The target is an Hsp20/alpha crystallin family protein from Halobacteria, or possibly one domain of it: MQTPHQLRSAADEQEDVTITQREHEGETEVIVDFGPGVEASIDTVGDTAIVVAGDHQLEFEVPEGATEVTTNDGMLIIRG

The starting design is an 81-residue minibinder: SPEEARYLRLILILSALRPGRREELFRRLARSEERSRAFEEALAGMGRFARDRPELRRRFEEISGTFMRILPEEEARRAAQ

In silico complex, binder last:
């Protein structure tokens, strides 16, 4: 699984938003950190995810191979 | 209910999008028959949920109206290629 291009582009356009990709227990994790105290809301229509976190707004196509798309403590987390 | 909670969340999330981002999202959805069908099903559910809730109905109508304007524009753009 690779970081969606839409997501990387959107994160690069935002101030104070960081994106990290790492391997953990044979799984790829993509983490988007919106900063402390930010609550993120997510919903999915078909394969399109829509995220609103404070003043940040992101839309991306969930990658094939993704097994989990969640939010936690001001972060968007995609695993696969 | 879980289904009603989802429709409420969708109306609120889509309403919170800045107009330019919402339009760009809707154009991406409209470019794919599969994605536009999935979104039209979601619009139908949102509409049923919002019908008896005046504040949500106004927000839904704006959302739905925006997508219905954009869909034929994207269909026309493809036909011109």
């Amino acid at each position: 699984m690779q970081t969606p291009h839409q997501l990387r582009s959107a994160a690069d356009e935002q101030e104070d938003v960081t994106i990290t990709q790492r391997e953990h227990e044979g799984e790829t994790e993509v983490i988007v950190d919106f900063g402390p105290g930010v609550e993120a809301s997510i919903d999915t229509v078909g394969d399109t995810a829509i995220v609103v976190a404070g003043d940040h707004q992101l839309e991306f196509e969930v990658p094939e191979g993704a097994t989990e798309v969640t939010t936690n403590d001001g972060m968007l987390i995609i695993r696969g | 209910s879980p289904e009603e909670a989802r429709y409420l969340r969708l109306i609120l999330i889509l309403s919170a999008l800045r107009p330019g981002r919402r339009e760009e999202l809707f154009r991406r959805l409209a470019r794919s028959e599969e994605r536009s069908r999935a979104f039209e099903e979601a619009l139908a559910g949102m509409g049923r949920f919002a019908r008896d809730r005046p504040e949500l109905r106004r927000r839904f109508e704006e959302i739905s109206g925006t997508f219905m304007r954009i869909l034929p524009e994207e269909e026309a753009r493809r036909a011109a290629q």

The site lies mostly on the target's strands, between Ser41 and Glu61. Hydrophobic Val45 and Ile50 sit among polar groups such as Gln57 and the acids Asp43, Asp47, Glu59 and Glu61. The binder meets this surface with three helices and a loop. All structures here are computed, and each outcome reflects a predicted interface score, not a measured affinity.

## Candidate 1: L10S/L17A

L10S/L17A scores far below the starting design, which serves as the running best. Binder Leu10 in helix 1 rests against target Asp43, and Leu17 in the loop covers target Ile50 and Gln57. Smaller side chains probably give up that packing, but the candidate cannot be placed reliably, and the two effects are inseparable.

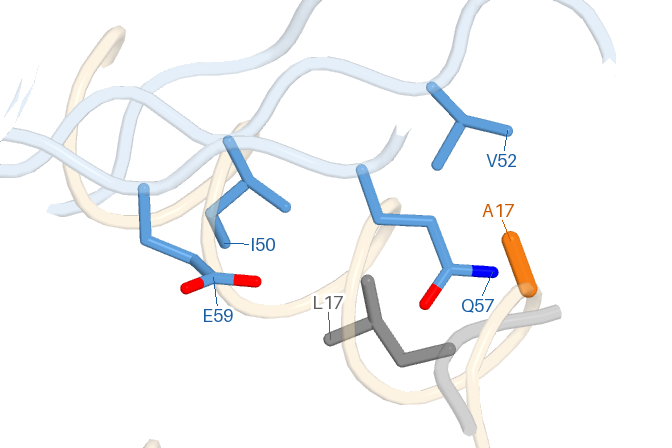
L17A laid onto the earlier pose, with the old side chain gray, the new one orange, and target Ile50, Val52, Gln57 and Glu59 blue. Only one of the repeated predictions is pictured each time, with dashes for its possible hydrogen bonds; the text counts only contacts that most of the models share.

## Candidate 2: R18Y

With R18Y, the score is about level with the running best. In the binder's loop, Arg18 hydrogen-bonds to the backbone of target Asp55, lies against Gln57, and bonds to Gln57 through its own backbone. Tyrosine keeps the Gln57 contacts and also bonds to Asp55, suggesting that positive charge is dispensable here. The mutation is not carried forward.

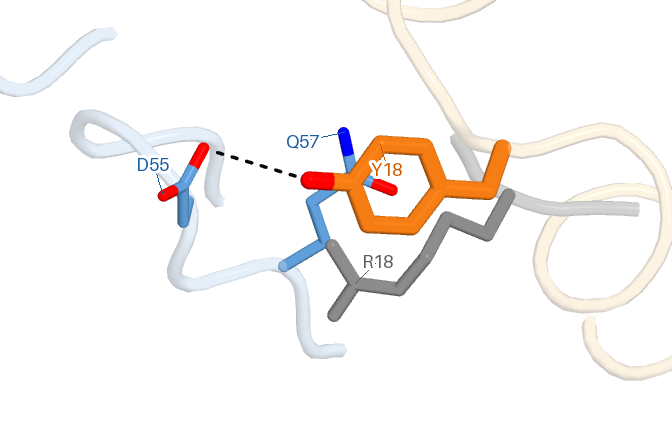
R18Y beside target Asp55 and Gln57.

## Candidate 3: R9V/L10F

The modelled interaction gets much weaker with R9V/L10F. Both original helix 1 residues touch target Asp43, and Arg9 forms a salt bridge with it. Valine cannot pair with an acid, and phenylalanine may crowd the spot, though without a dependable pose either explanation is tentative.

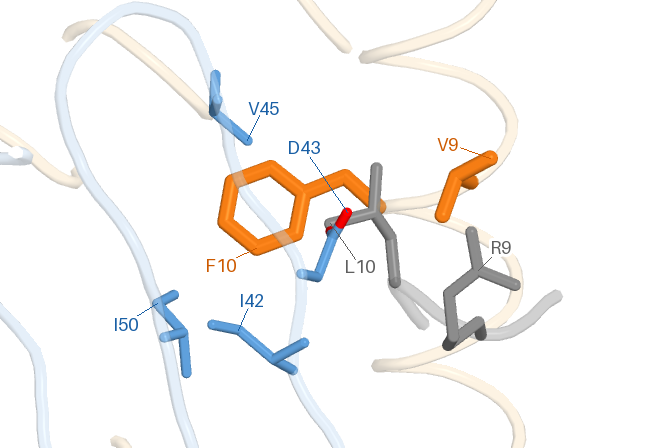
R9V/L10F near target Ile42, Asp43, Val45 and Ile50.

## Candidate 4: R9F/A38I

R9F/A38I scores far below the running best. Phenylalanine removes the charge that binder Arg9 offers target Asp43, while isoleucine adds bulk in helix 3, where Ala38 only grazes target Val45 and Gly46. No trustworthy pose emerges. The lost charge is a suspect shared with candidate 3, but neither candidate isolates it.

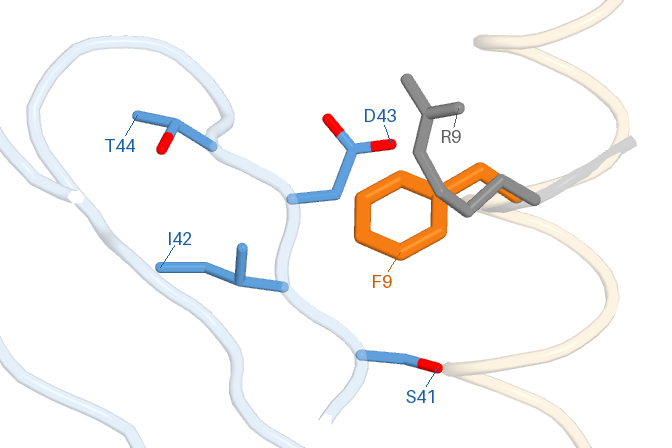
R9F laid onto the earlier pose, with target Ser41, Ile42, Asp43 and Thr44.

## Candidate 5: L10P/R18E

Introducing L10P/R18E greatly weakens the modelled interaction. Proline lacks a backbone amide hydrogen and may distort helix 1 where binder Leu10 meets target Asp43. Glutamate puts negative charge at a loop position that contacts target Asp55. Either could explain why the binder's placement becomes uncertain.

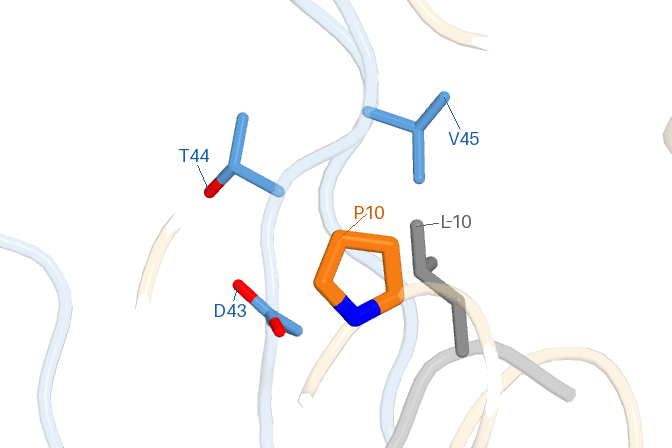
L10P next to target Asp43, Thr44 and Val45.

## Candidate 6: R18T/R35L

The score for R18T/R35L falls far below the running best. Binder Arg35 in helix 3 forms salt bridges with target Asp47 and Glu61, which leucine cannot make. Threonine may also be too short to reproduce the loop's reach to target Asp55. The predicted complex is too uncertain to settle which matters.

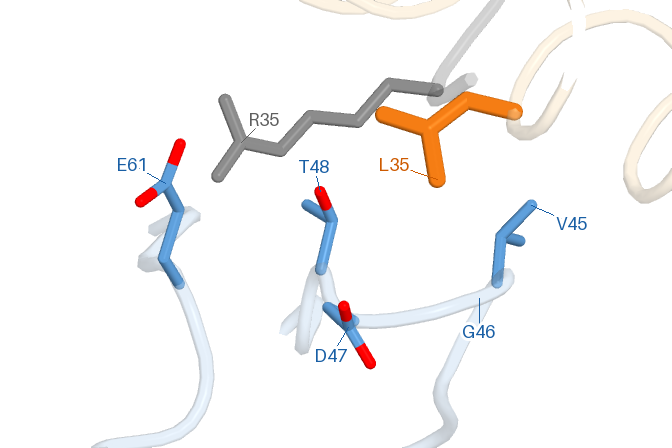
R35L among target Val45, Asp47, Thr48 and Glu61.

## Candidate 7: R35Q

R35Q alone makes the modelled interaction much weaker. Glutamine can hydrogen-bond but is neutral, so it cannot replace the salt bridges to target Asp47 and Glu61, and the binder has no well-defined placement. This single mutation suggests that the acidic patch needs a positive partner.

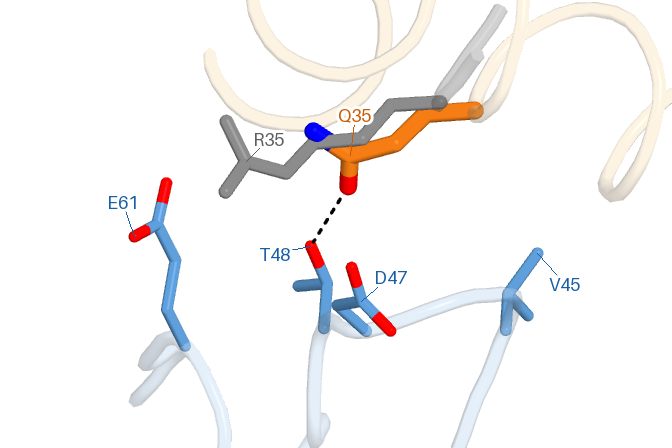
R35Q with target Val45, Asp47, Thr48 and Glu61.

## Candidate 8: R28P

R28P also scores far below the running best. Binder Arg28 pairs with target Glu59 from helix 2. Proline removes that charge and may disrupt the helix, and with no reliable pose, the chemical and structural costs cannot be told apart.

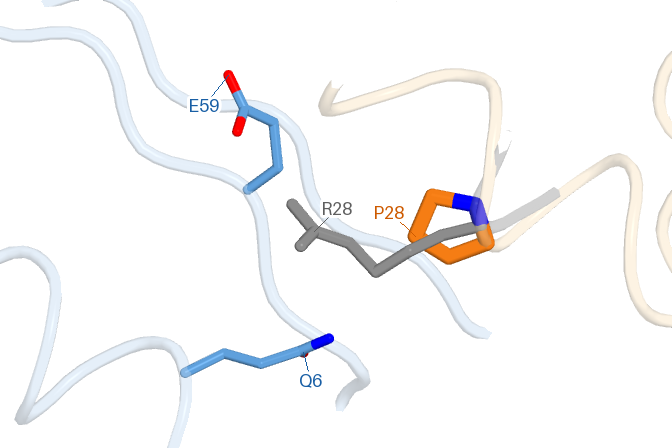
R28P laid onto the earlier pose, with target Gln6 and Glu59.

## Candidate 9: R18G

With R18G, the modelled interaction gets weaker. Glycine retains the backbone hydrogen bond to target Gln57 but loses the packing there and the bond to Asp55. Binder Arg21 also loses its salt bridge to target Glu59. Since tyrosine is tolerated, position 18 seems to benefit from a large side chain able to hydrogen-bond.

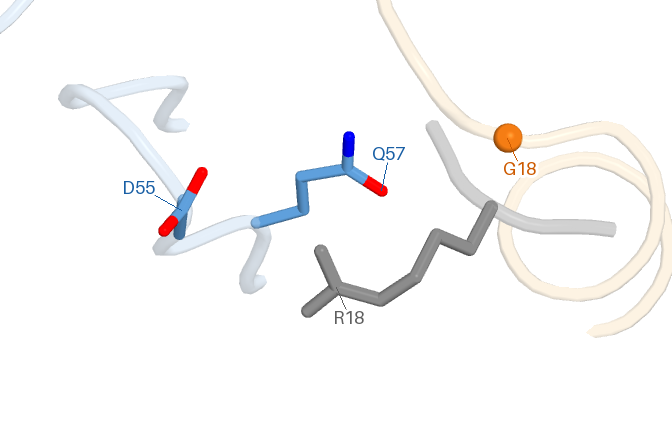
R18G beside target Asp55 and Gln57.

## Candidate 10: R35K

R35K scores above the running best. Lysine keeps the salt bridge to target Glu61 and adds a hydrogen bond to Thr48, giving up the bridge to Asp47. Retained charge plausibly explains why it fares better than glutamine, but the contacts do not clearly explain its edge over arginine. Binder Arg21 again loses its bridge to target Glu59, so that pairing appears dispensable. R35K is carried forward.

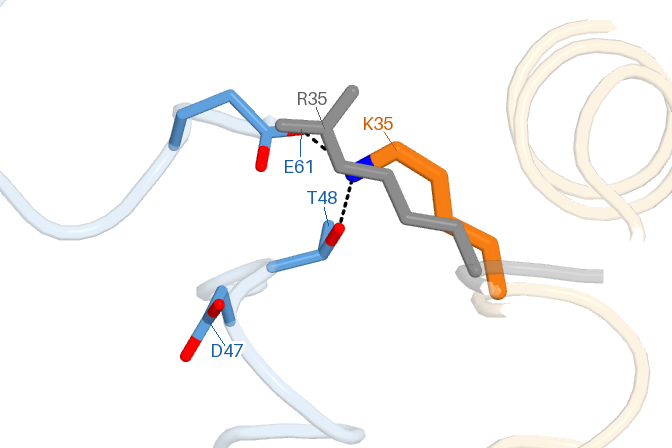
R35K facing target Asp47, Thr48 and Glu61.

## Candidate 11: L10K/I13Y

L10K/I13Y sharply weakens the modelled interaction relative to the new running best. Binder Ile13 in helix 1 fits against target Ser41, Ile42 and Ile50, where tyrosine may be too large. Lysine might in principle pair with target Asp43, which binder Leu10 touches, but no credible pose supports this.

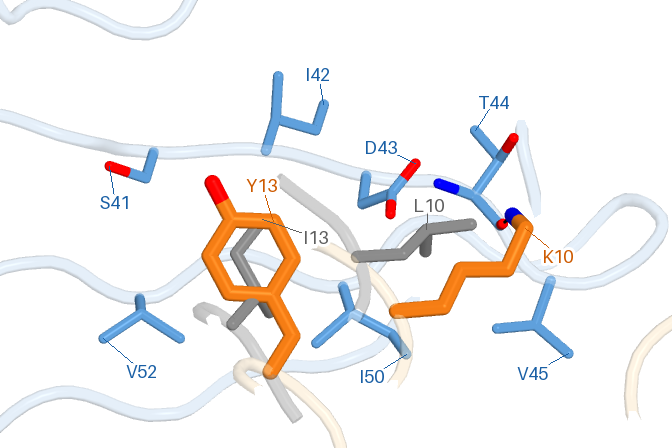
L10K/I13Y over target Ser41, Ile42, Asp43, Val45 and Ile50.

## Candidate 12: R6H/R21F

The modelled interaction gets stronger with R6H/R21F. In helix 1, Arg6 has a salt bridge to target Asp43 and a bond to the Thr44 backbone; histidine instead hydrogen-bonds to Asp43 and rests against it. In helix 2, Arg21 by now only bonds to the backbone of target Gln57, whereas phenylalanine lies across Gln57, Leu58 and Glu59. That broader packing may help, since even polar residues offer carbon surface, but neither mutation is tested alone. Both join the running best.

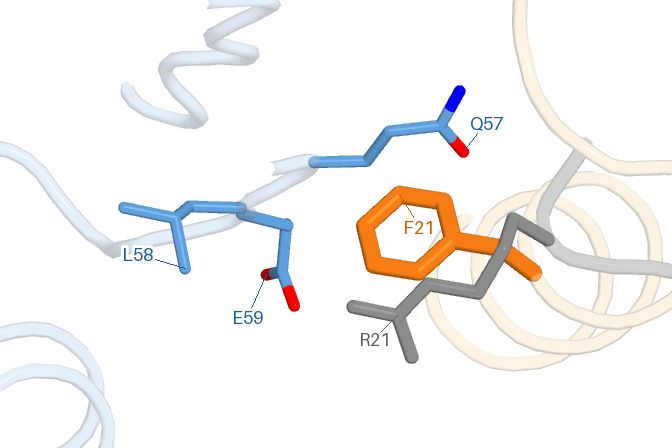
R21F alongside target Gln57, Leu58 and Glu59.

## Candidate 13: L17Q

L17Q scores below the running best. Glutamine in the binder's loop still touches target Gln57 but loses leucine's contact with Ile50. Binder Leu10 and Ala42 gain contact with target Val45 without making up the difference. A polar amide is probably a poor partner for hydrophobic Ile50.

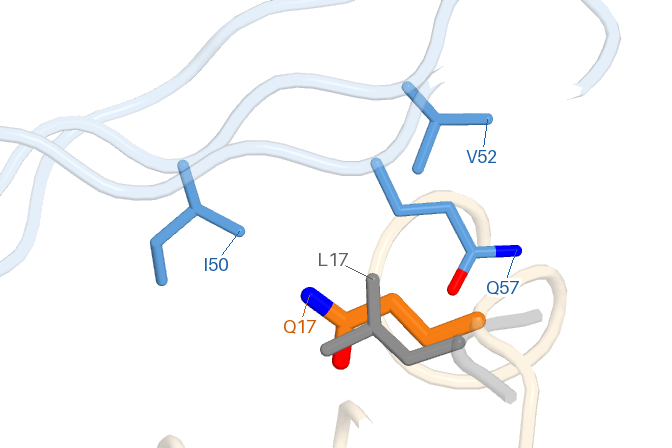
L17Q near target Ile50, Val52 and Gln57.

## Candidate 14: H6S/F39Y

H6S/F39Y gives a weaker modelled interaction. Serine merely brushes target Asp43, losing histidine's hydrogen bond and packing. In helix 3, tyrosine meets target Val45 as phenylalanine does. The visible loss is at binder position 6, although the added tyrosine hydroxyl could carry its own cost.

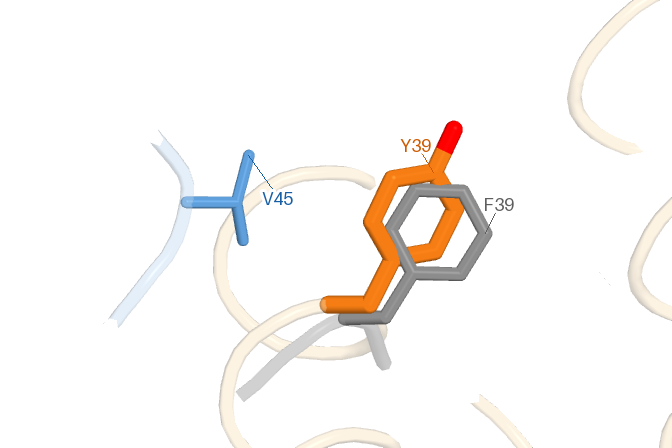
F39Y beside target Val45.

## Candidate 15: I13V/L17R

With I13V/L17R, the score drops far below the running best. Binder Ile13 and Leu17 both cover target Ile50. Valine trims that cover and arginine brings charge to it, so the pair plausibly disrupts one hydrophobic patch, though the resulting pose is too uncertain to inspect.

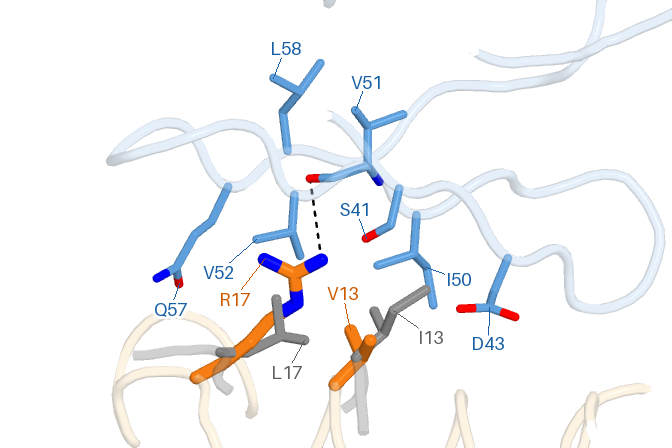
I13V/L17R around target Ser41, Asp43, Ile50, Val52 and Gln57.

## Candidate 16: I13W/F39W

The modelled interaction becomes far weaker with I13W/F39W. Binder Ile13 nestles against target Ser41, Ile42, Asp43 and Ile50, and binder Phe39 against target Val45. Tryptophan may overfill either space, but the prediction yields no convincing arrangement to show which.

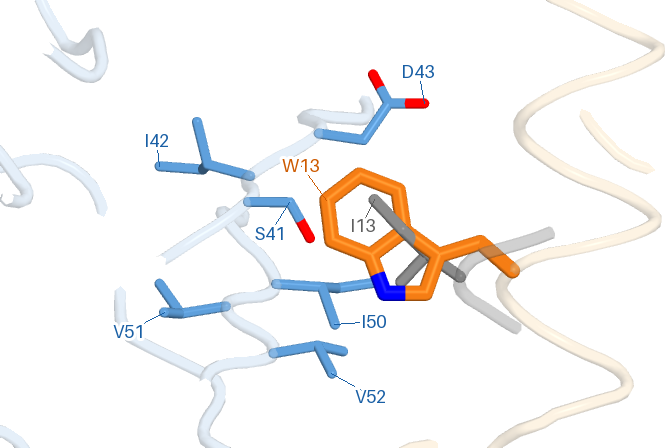
I13W over target Ser41, Ile42, Asp43, Ile50 and Val52.

## Candidate 17: K35R/F39M

K35R/F39M scores above the running best. Arginine trades lysine's bond to target Thr48 for the restored Asp47 salt bridge, still pairing with Glu61. Methionine maintains contact with target Val45, and binder Leu10, Ala38 and Ala42 now touch that valine too. A flexible side chain may let the helices settle more closely. Arginine scores below lysine in the earlier background, which hints at a role for methionine without isolating it. Both mutations are kept.

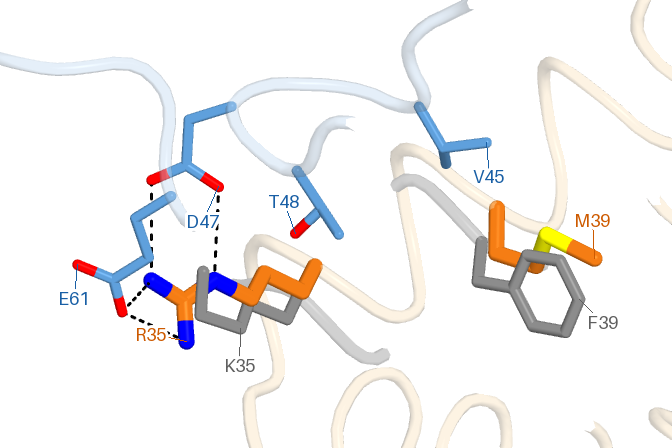
K35R/F39M with target Val45, Asp47, Thr48 and Glu61.

## Candidate 18: I13P

I13P leaves the modelled interaction much weaker. Isoleucine's packing against target Ser41, Ile42, Asp43 and Ile50 gives way to glancing contact with Asp43 and Val52. Binder His6 also loses target Asp43, and binder Leu10 loses target Val45, suggesting that proline disturbs how helix 1 sits.

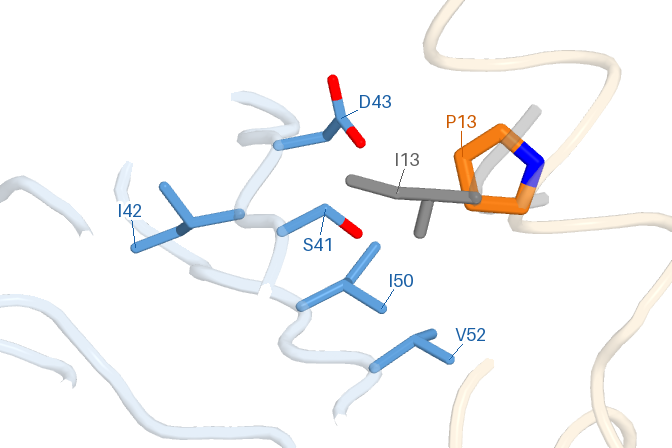
I13P near target Ser41, Ile42, Asp43, Ile50 and Val52.

## Candidate 19: I13T/F21I

I13T/F21I scores far below the running best. Threonine hydrogen-bonds to target Asp43 but gives up isoleucine's packing, and Ile21 reaches only target Gln57, losing Leu58 and Glu59. Binder His6 and Arg9 lose contacts with Asp43, while binder Glu24 comes near the like-charged target Glu59. The new hydrogen bond apparently cannot offset these changes.

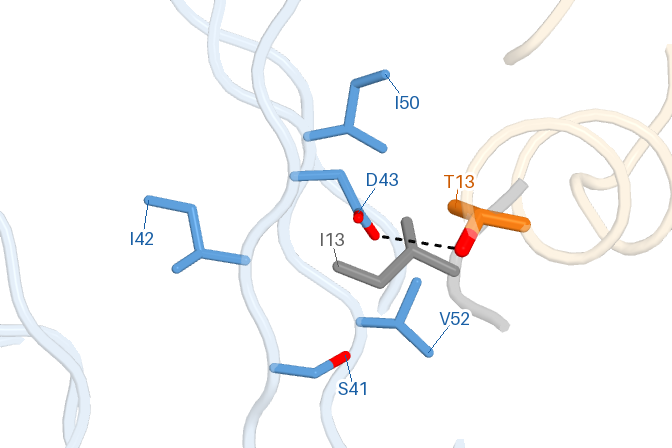
I13T with target Ser41, Ile42, Asp43, Ile50 and Val52.

## The overall best

Candidate 17 is the best of the series and scores far above the start. With position 35 back to arginine, its net mutations are R6H/R21F/F39M, and its interface is predicted with confidence.

Its sequence is: SPEEAHYLRLILILSALRPGFREELFRRLARSEERSRAMEEALAGMGRFARDRPELRRRFEEISGTFMRILPEEEARRAAQ

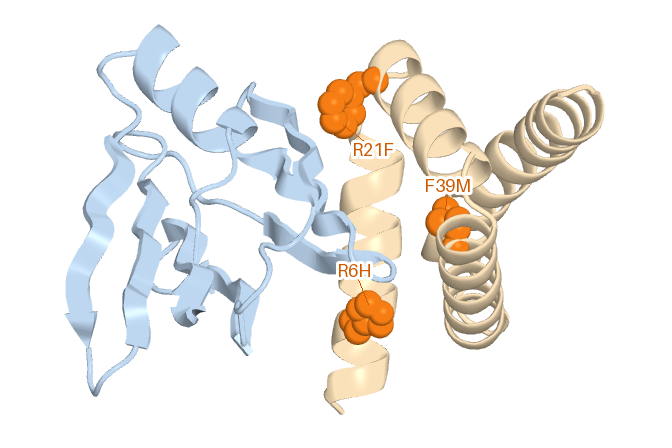
The final complex, with the target pale blue, the binder pale orange, and the side chains changed by R6H/R21F/F39M as orange spheres.

## What this target wants from a binder

The predictions favor close hydrophobic cover of target Ile50, supplied by binder Ile13, Leu17 and the untested Leu25. Every replacement of Ile13 scores far lower, although only proline is tried alone. The best design also spreads Phe21 across target Gln57 to Glu59 and surrounds target Val45 with binder Leu10, Ala38, Met39 and Ala42.

Around this packing, the predictions favor partners for the target's acids. The clearest case is lysine or arginine at binder position 35, facing target Glu61. Binder Arg28 pairs with target Glu59, while binder Arg9 and His6 engage target Asp43. Loop position 18 accepts a large hydrogen-bonding side chain, either arginine or tyrosine.

On the evidence of single mutations, the predictions disfavor proline in the contacting helices, neutral glutamine at binder position 35, a polar amide at 17 and glycine at 18. Paired mutations add more tentative warnings against changing the size or polarity of Ile13, replacing Arg9 or Leu10, and shortening His6.